Researcher: The surface this nanobody covers is a helix and a neighbouring strand, with nearby loops, on the IraD/Gp25-like domain-containing protein from Persephonella hydrogeniphila.

The target sequence is MMLKTEFQNLLEDINQSIDVILFTRKGEKIFEPEFGCGIWELLDRGIEQVPVLIASVYDALNKWEKRIRVDKVKINSFEPNTGQVSIEIYYTMRNNNERGIYRGNLS

The starting nanobody is QVQLVESGGGVVQTGDSLMLSCTVSGHVFSISISGWFRQTPRKQREFVAAILRSGLVEIYGNSVKGRFTVSRDNAKNMVYLRMNSLKPEDTAVYFCAVFQLSGSFASRKVISTYWGQGTQVTVSS

How should I read the comparisons?

Modeller: All structures and effects here are model-based predictions, untested by experiment. Each variant is built on the reference, the best design so far, and compared with it. Numbering is sequential along each chain, with no antibody scheme. Swaps are always in the binder, and I mark target residues as such.

Researcher: Should the Ile33Tyr variant be considered a downgrade from the start?

Modeller: Yes, a predicted downgrade. Ile33 in CDR1 rests against target Pro51 and Ile54 on the helix. With tyrosine, no reliable binding pose emerges, perhaps because the ring is too bulky.

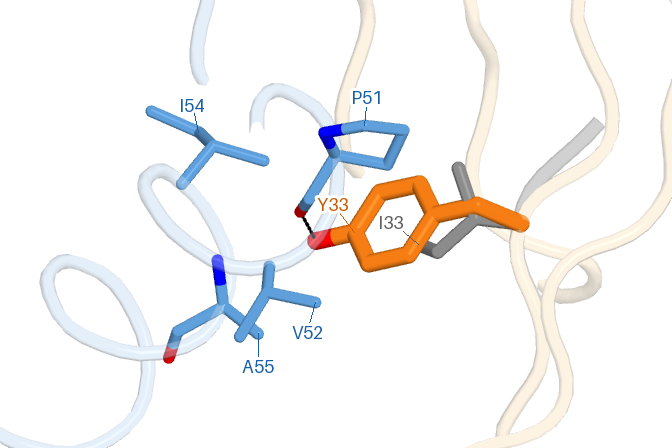
Ile33Tyr beside target Pro51 and Ile54, with the old side chain gray, the new one orange and target residues blue. Throughout, dashed lines are the polar contacts of just the one model drawn; a bond that most other predictions lack is treated as absent in the text.

Researcher: What do Gly55Tyr, Ile59Phe, Phe105Lys and Arg108Tyr together do to complex formation?

Modeller: They are predicted to disfavour it. In CDR2, Gly55's backbone hydrogen-bonds to target Lys72, and Ile59 sits among target Val50, Leu53, Ile54, Ile75 and Phe78. In CDR3, Phe105 touches target Asp59, and Arg108 forms a salt bridge with it. The variant's placement is uncertain, and no single swap can be blamed.

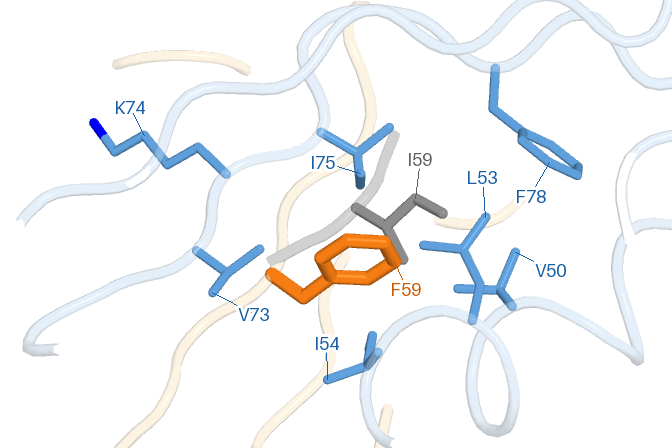
Ile59Phe among target Val50, Leu53, Ile54, Ile75 and Phe78.

Researcher: Is Phe99Ile with Leu101Ile worth synthesizing for tighter binding?

Modeller: No, it is predicted to bind far worse. In CDR3, Phe99 lies against target Pro51, while Leu101 only grazes the helix. The variant finds no dependable pose. Aromatic rings pack well on proline, so losing that pairing may matter.

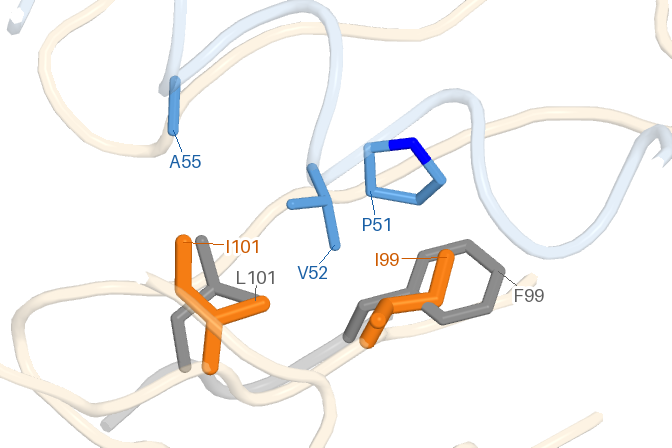
Phe99Ile and Leu101Ile near target Pro51, Val52 and Ala55.

Researcher: Might Ile33Val, Ser54Asn, Leu56Ile and Ala106Leu together be expected to bind more poorly?

Modeller: No, better binding is predicted, and this becomes the reference. Val33 keeps its predecessor's contacts. In CDR2, Asn54 gains a hydrogen bond to target Tyr58, and Ile56 adds packing on target Val70 and Lys72. In CDR3, Leu106 reaches target Glu34, which alanine does not. Any of these might outweigh the lost framework packing on target Asn76.

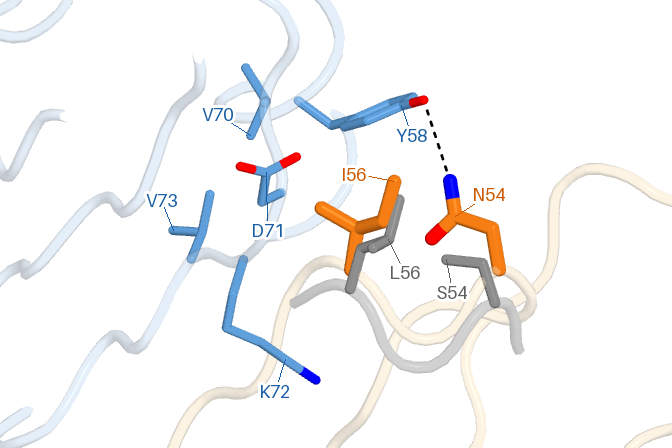
Leu56Ile and Ser54Asn near target Tyr58, Val70 and Lys72.

Researcher: Is Leu52Tyr with Ile56Arg a downgrade from this reference?

Modeller: Yes, in the predictions. Tyr52 in CDR2 extends leucine's contact with target Tyr58 to target Ile54 and Ala55. Arg56 hydrogen-bonds to the backbone of target Val70, but loses packing on that residue and target Lys72. It also approaches target Arg69, so charge repulsion may contribute.

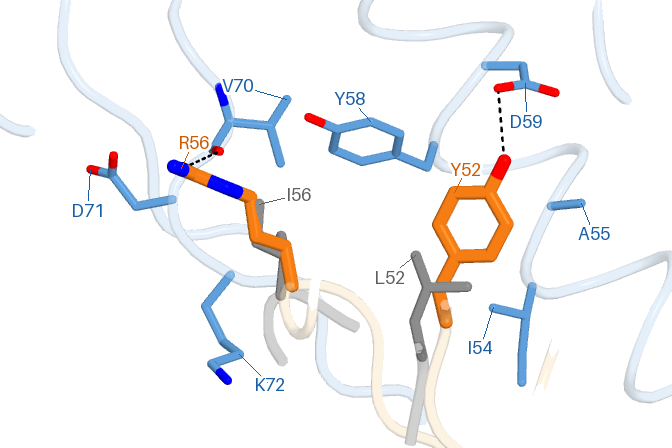
Ile56Arg and Leu52Tyr near target Ile54, Tyr58, Val70 and Lys72.

Researcher: How do Leu101Arg and Leu106Phe affect complex formation?

Modeller: It is predicted to be strongly disfavoured. In the reference, Leu101 contacts target Pro51 and Val52, and Leu106 contacts target Glu34. The variant has no trustworthy pose. A charge against the nonpolar helix patch is a plausible cause, though the swaps are not separated.

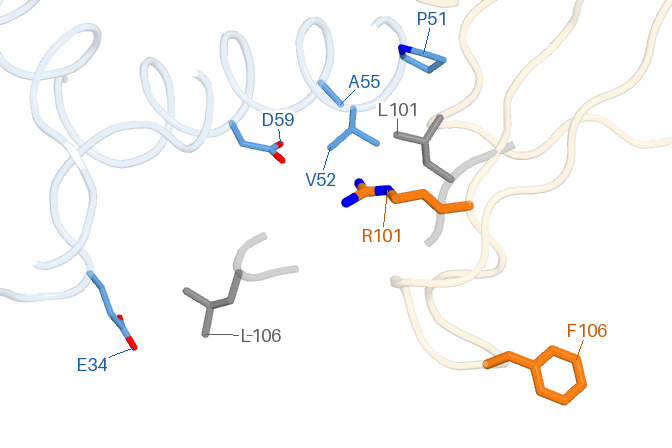
Leu106Phe and Leu101Arg, laid onto the earlier design's pose, near target Glu34, Pro51 and Val52.

Researcher: Would Ile56Trp with Phe105Tyr be worth making?

Modeller: No, weaker binding is predicted. Tyr105 spreads beyond phenylalanine's contacts with target Asp59 and Lys63, adding hydrogen bonds to target Lys26, Glu34, Gly36 and Trp64. Trp56, meanwhile, loses isoleucine's packing on target Lys72. That may offset the additions, but a richer network evidently guarantees nothing.

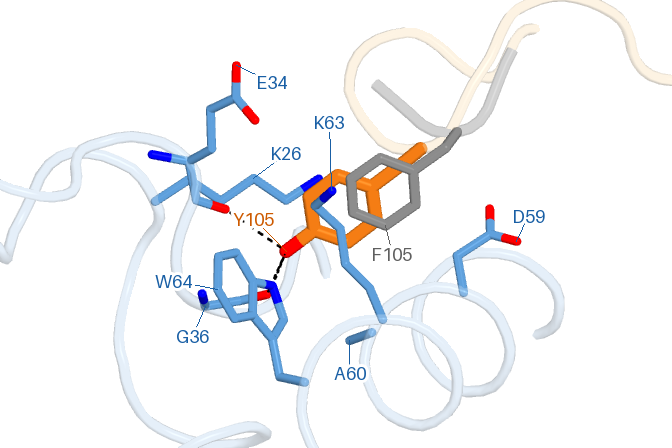
Phe105Tyr among target Lys26, Glu34, Asp59, Lys63 and Trp64.

Researcher: Should I expect poorer binding from Val33Leu with Ile59Val?

Modeller: Yes, poorer binding is expected. Leu33 touches the same residues as valine. The shorter Val59 gains target Ile54 and keeps target Ile75, but loses target Val50 and Phe78, and may underfill this hydrophobic pocket.

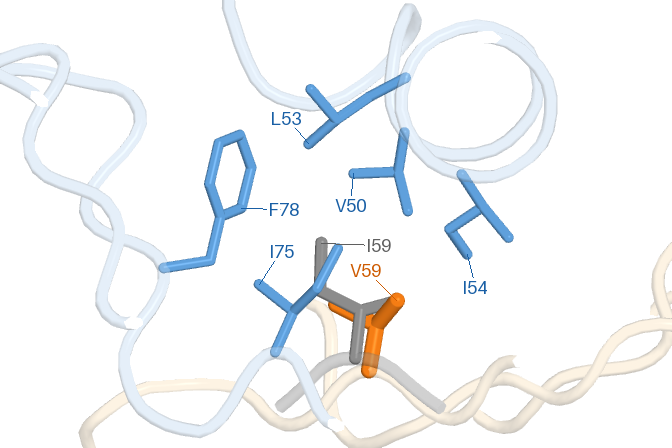
Ile59Val among target Val50, Ile54, Ile75 and Phe78.

Researcher: Does Val57Ile with Leu106Phe count as a downgrade?

Modeller: No, it is predicted to be essentially a lateral move, so the reference stays. Ile57 in CDR2 keeps target Ile54, Tyr58 and Val73 and adds the target's own Val57. Phe106 meets target Glu34 as leucine does. Gains and losses elsewhere may cancel.

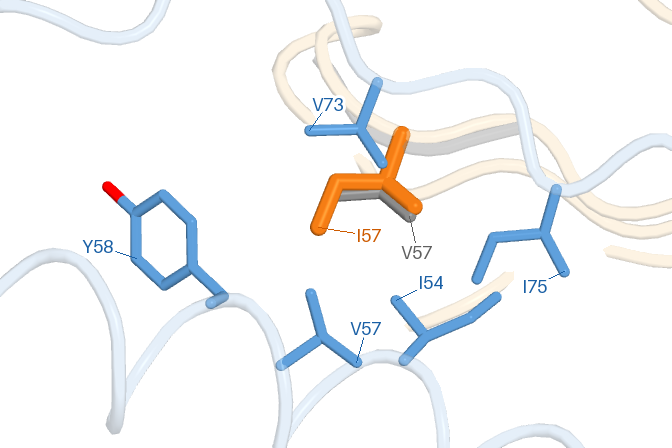
Val57Ile near target Ile54, Val57, Tyr58 and Val73.

Researcher: What does Lys109Arg do to complex formation?

Modeller: It is predicted to leave it about unchanged and is not kept. Either side chain at this CDR3 position only brushes target Val52, and the charge is the same.

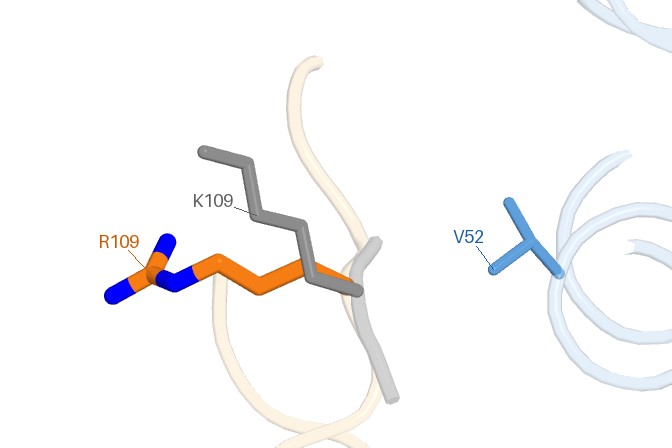
Lys109Arg beside target Val52.

Researcher: Is Phe99Arg worth synthesizing?

Modeller: No, it is predicted to bind far worse. The ring on target Pro51 gives way to a flexible, charged chain, and no convincing pose remains. This lone swap supports the inference that the proline needs a nonpolar, probably aromatic, partner.

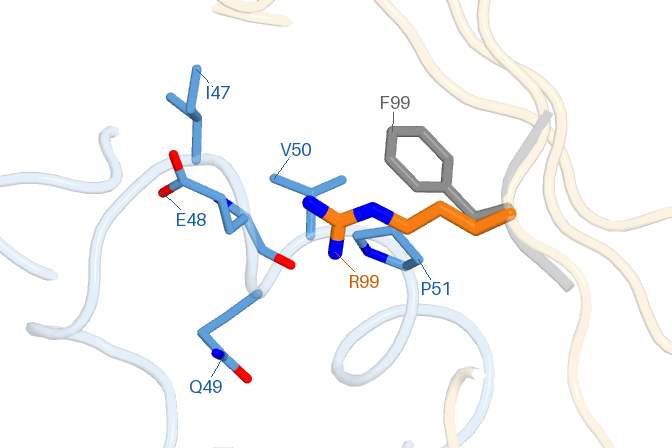
Phe99Arg, laid onto the earlier design's pose, near target Ile47, Val50 and Pro51.

Researcher: Might Arg53Tyr be expected to bind more poorly?

Modeller: No, it should bind better by prediction, and it becomes the reference. Neither residue at this CDR2 position contacts the target steadily, so direct contacts do not explain it. The effect may be indirect, since Leu52 gains target Ile54 and Phe105 gains target Ala60.

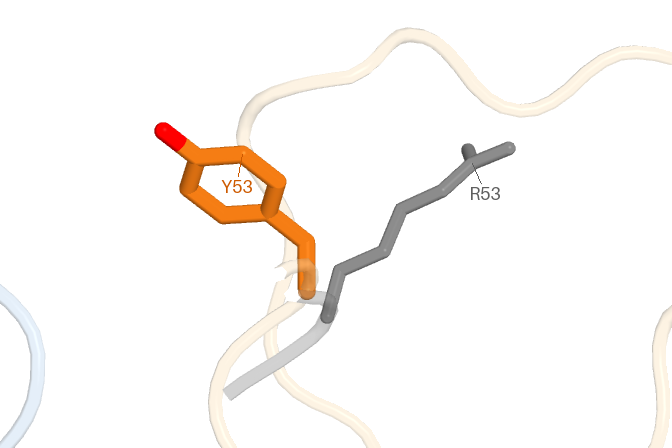
Arg53Tyr, with no target residue close enough to be drawn.

Researcher: Is Lys109Arg with Val110Ile a downgrade?

Modeller: No, a predicted upgrade, and both swaps carry forward. Arg109 still only skims target Val52, while Ile110 in CDR3 meets target Pro51 as valine does. Lys109Arg alone is neutral on the earlier reference, which suggests that isoleucine's extra carbon improves the fit.

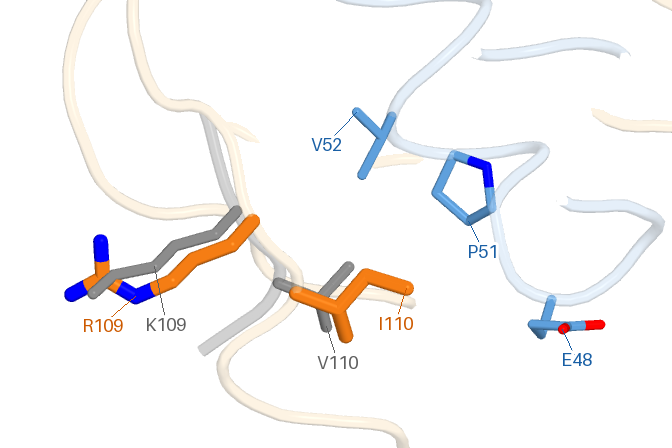
Val110Ile and Lys109Arg near target Glu48, Pro51 and Val52.

Researcher: What is the outlook for complex formation with Phe105Lys and Ile110Met?

Modeller: It is predicted to be strongly disfavoured. Phe105 in this reference lies against target Asp59, Lys63 and Trp64, with a backbone hydrogen bond to target Lys26. Lysine holds none of these, despite the nearby acid. Met110 also loses target Pro51, so both flexible replacements give up contact.

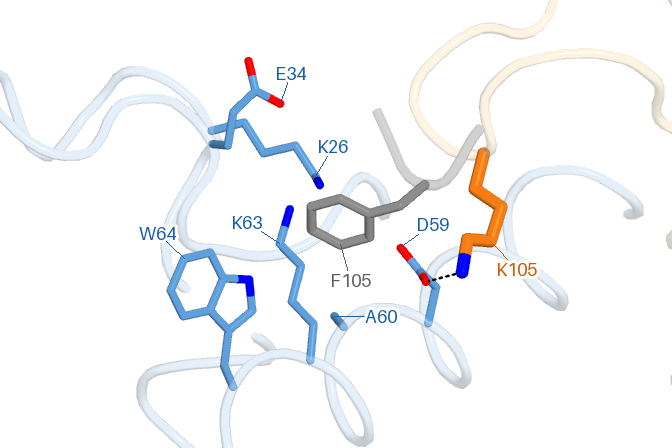
Phe105Lys near target Lys26, Asp59, Lys63 and Trp64.

Researcher: Is Tyr53Arg with Ile56Trp worth making for tighter binding?

Modeller: No, much weaker binding is predicted. Arg53 undoes a favourable swap and loses tyrosine's faint contact with target Tyr58. Trp56 again gives up target Lys72, and Asn54 and Val57 lose their contacts with target Tyr58. Both swaps may contribute.

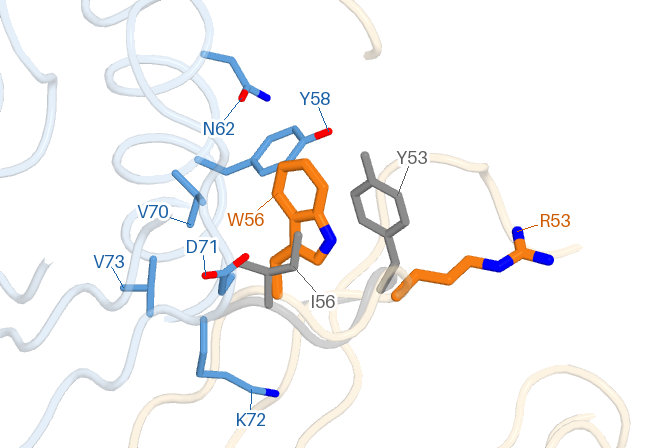
Ile56Trp and Tyr53Arg near target Tyr58, Val70 and Lys72.

Researcher: Would you expect Val57Ile with Ile59Trp to bind more poorly?

Modeller: Yes, far poorer binding is expected. Ile57 adds target Val57 as before, while Trp59 trades target Val50 for Leu53. Because Val57Ile also appears in a neutral variant, I suspect tryptophan is too large for the pocket.

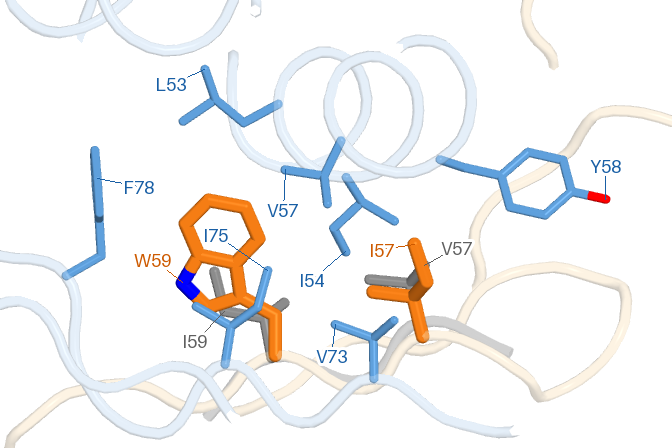
Ile59Trp and Val57Ile near target Leu53, Ile54, Val57, Ile75 and Phe78.

Researcher: Should Val33Ala with Leu106Phe be considered a downgrade?

Modeller: No, it is a predicted upgrade and becomes the reference. Ala33 still touches target Pro51 and Ile54, Phe106 keeps target Glu34, and Asn54 loses its hydrogen bond. The contacts do not explain the gain, though a smaller residue 33 may let the helix settle closer.

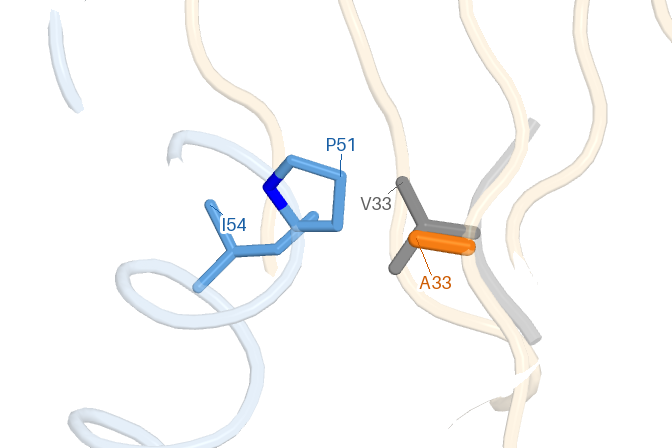
Val33Ala beside target Pro51 and Ile54.

Researcher: How do Phe106Tyr and Ile110Val affect complex formation?

Modeller: They are predicted to disfavour it. Tyr106 keeps target Glu34 and adds a backbone hydrogen bond to target Lys26, and Val110 still touches target Pro51. No lost contact accounts for the result, but it fits a preference for isoleucine at 110.

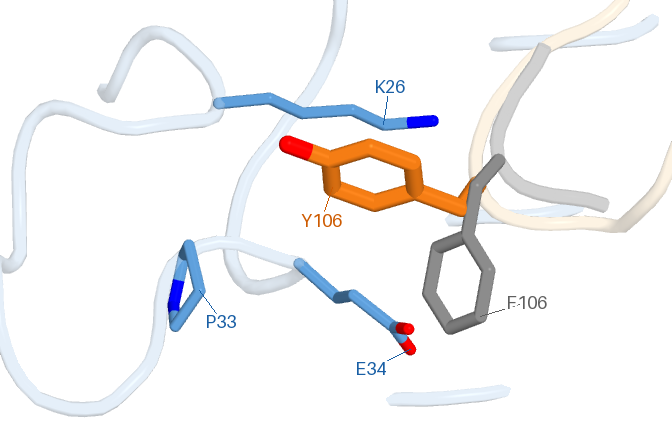
Phe106Tyr near target Lys26, Pro33 and Glu34.

Researcher: Is Glu58Asn with Phe106Val worth synthesizing?

Modeller: No, it is predicted to bind far worse. Asn58 in CDR2 retains the backbone hydrogen bonds to target Val73 and Ile75, but loses glutamate's salt bridge and packing with target Lys72. Val106 hardly reaches target Glu34. Either loss could matter.

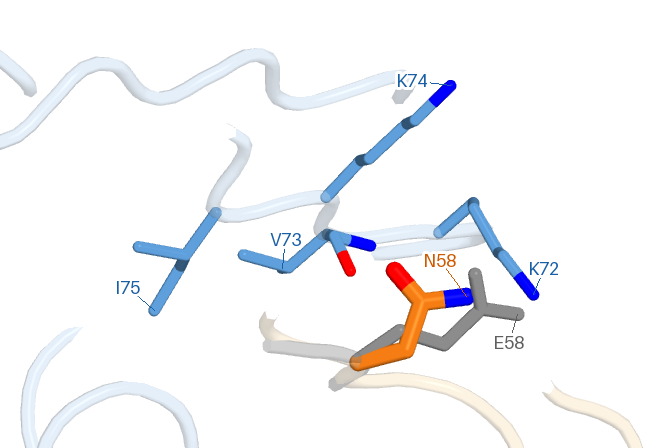
Glu58Asn beside target Lys72, Val73, Lys74 and Ile75.

Researcher: Which design comes out best overall?

Modeller: The reference carrying Ile33Ala, Arg53Tyr, Ser54Asn, Leu56Ile, Ala106Phe, Lys109Arg and Val110Ile relative to the start. It is predicted to bind far better than the starting nanobody, with a confidently modelled interface.

Its sequence is QVQLVESGGGVVQTGDSLMLSCTVSGHVFSISASGWFRQTPRKQREFVAAILYNGIVEIYGNSVKGRFTVSRDNAKNMVYLRMNSLKPEDTAVYFCAVFQLSGSFFSRRIISTYWGQGTQVTVSS

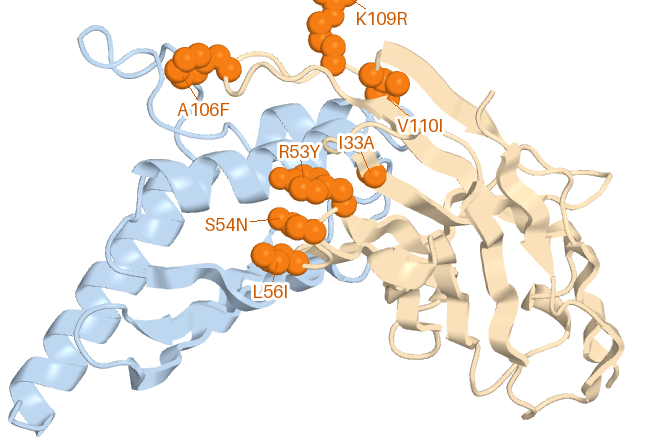
The whole final complex, with the target pale blue, the binder pale orange and side chains that differ from the start as orange spheres.

Researcher: What does this target want from a binder?

Modeller: The predictions favour backbone pairing with the target's strand, plus closely fitted nonpolar side chains on its helix. Binder Ile56, Glu58 and Tyr60 hydrogen-bond through their backbones along target Val73 to Phe78, and framework Asn62 extends the pairing. Along that stretch, the preferred designs have compact branched residues at 56 and 57, an acid at 58 facing target Lys72, and isoleucine filling the pocket at 59.

Around target Pro51, the predictions favour a small residue at 33, phenylalanine at 99, leucine at 101 and isoleucine at 110. Further along, the best design has phenylalanines at 105 and 106, and Arg108 pairs with target Asp59. Tyrosine is preferred to arginine at 53, despite little direct contact.

They argue against bulky rings at 33, 56 and 59, shortening 59, and positive charges at 56, 99, 101 or 105. Most of those warnings come from combined swaps, so the evidence against Ile33Tyr and Phe99Arg is the most direct.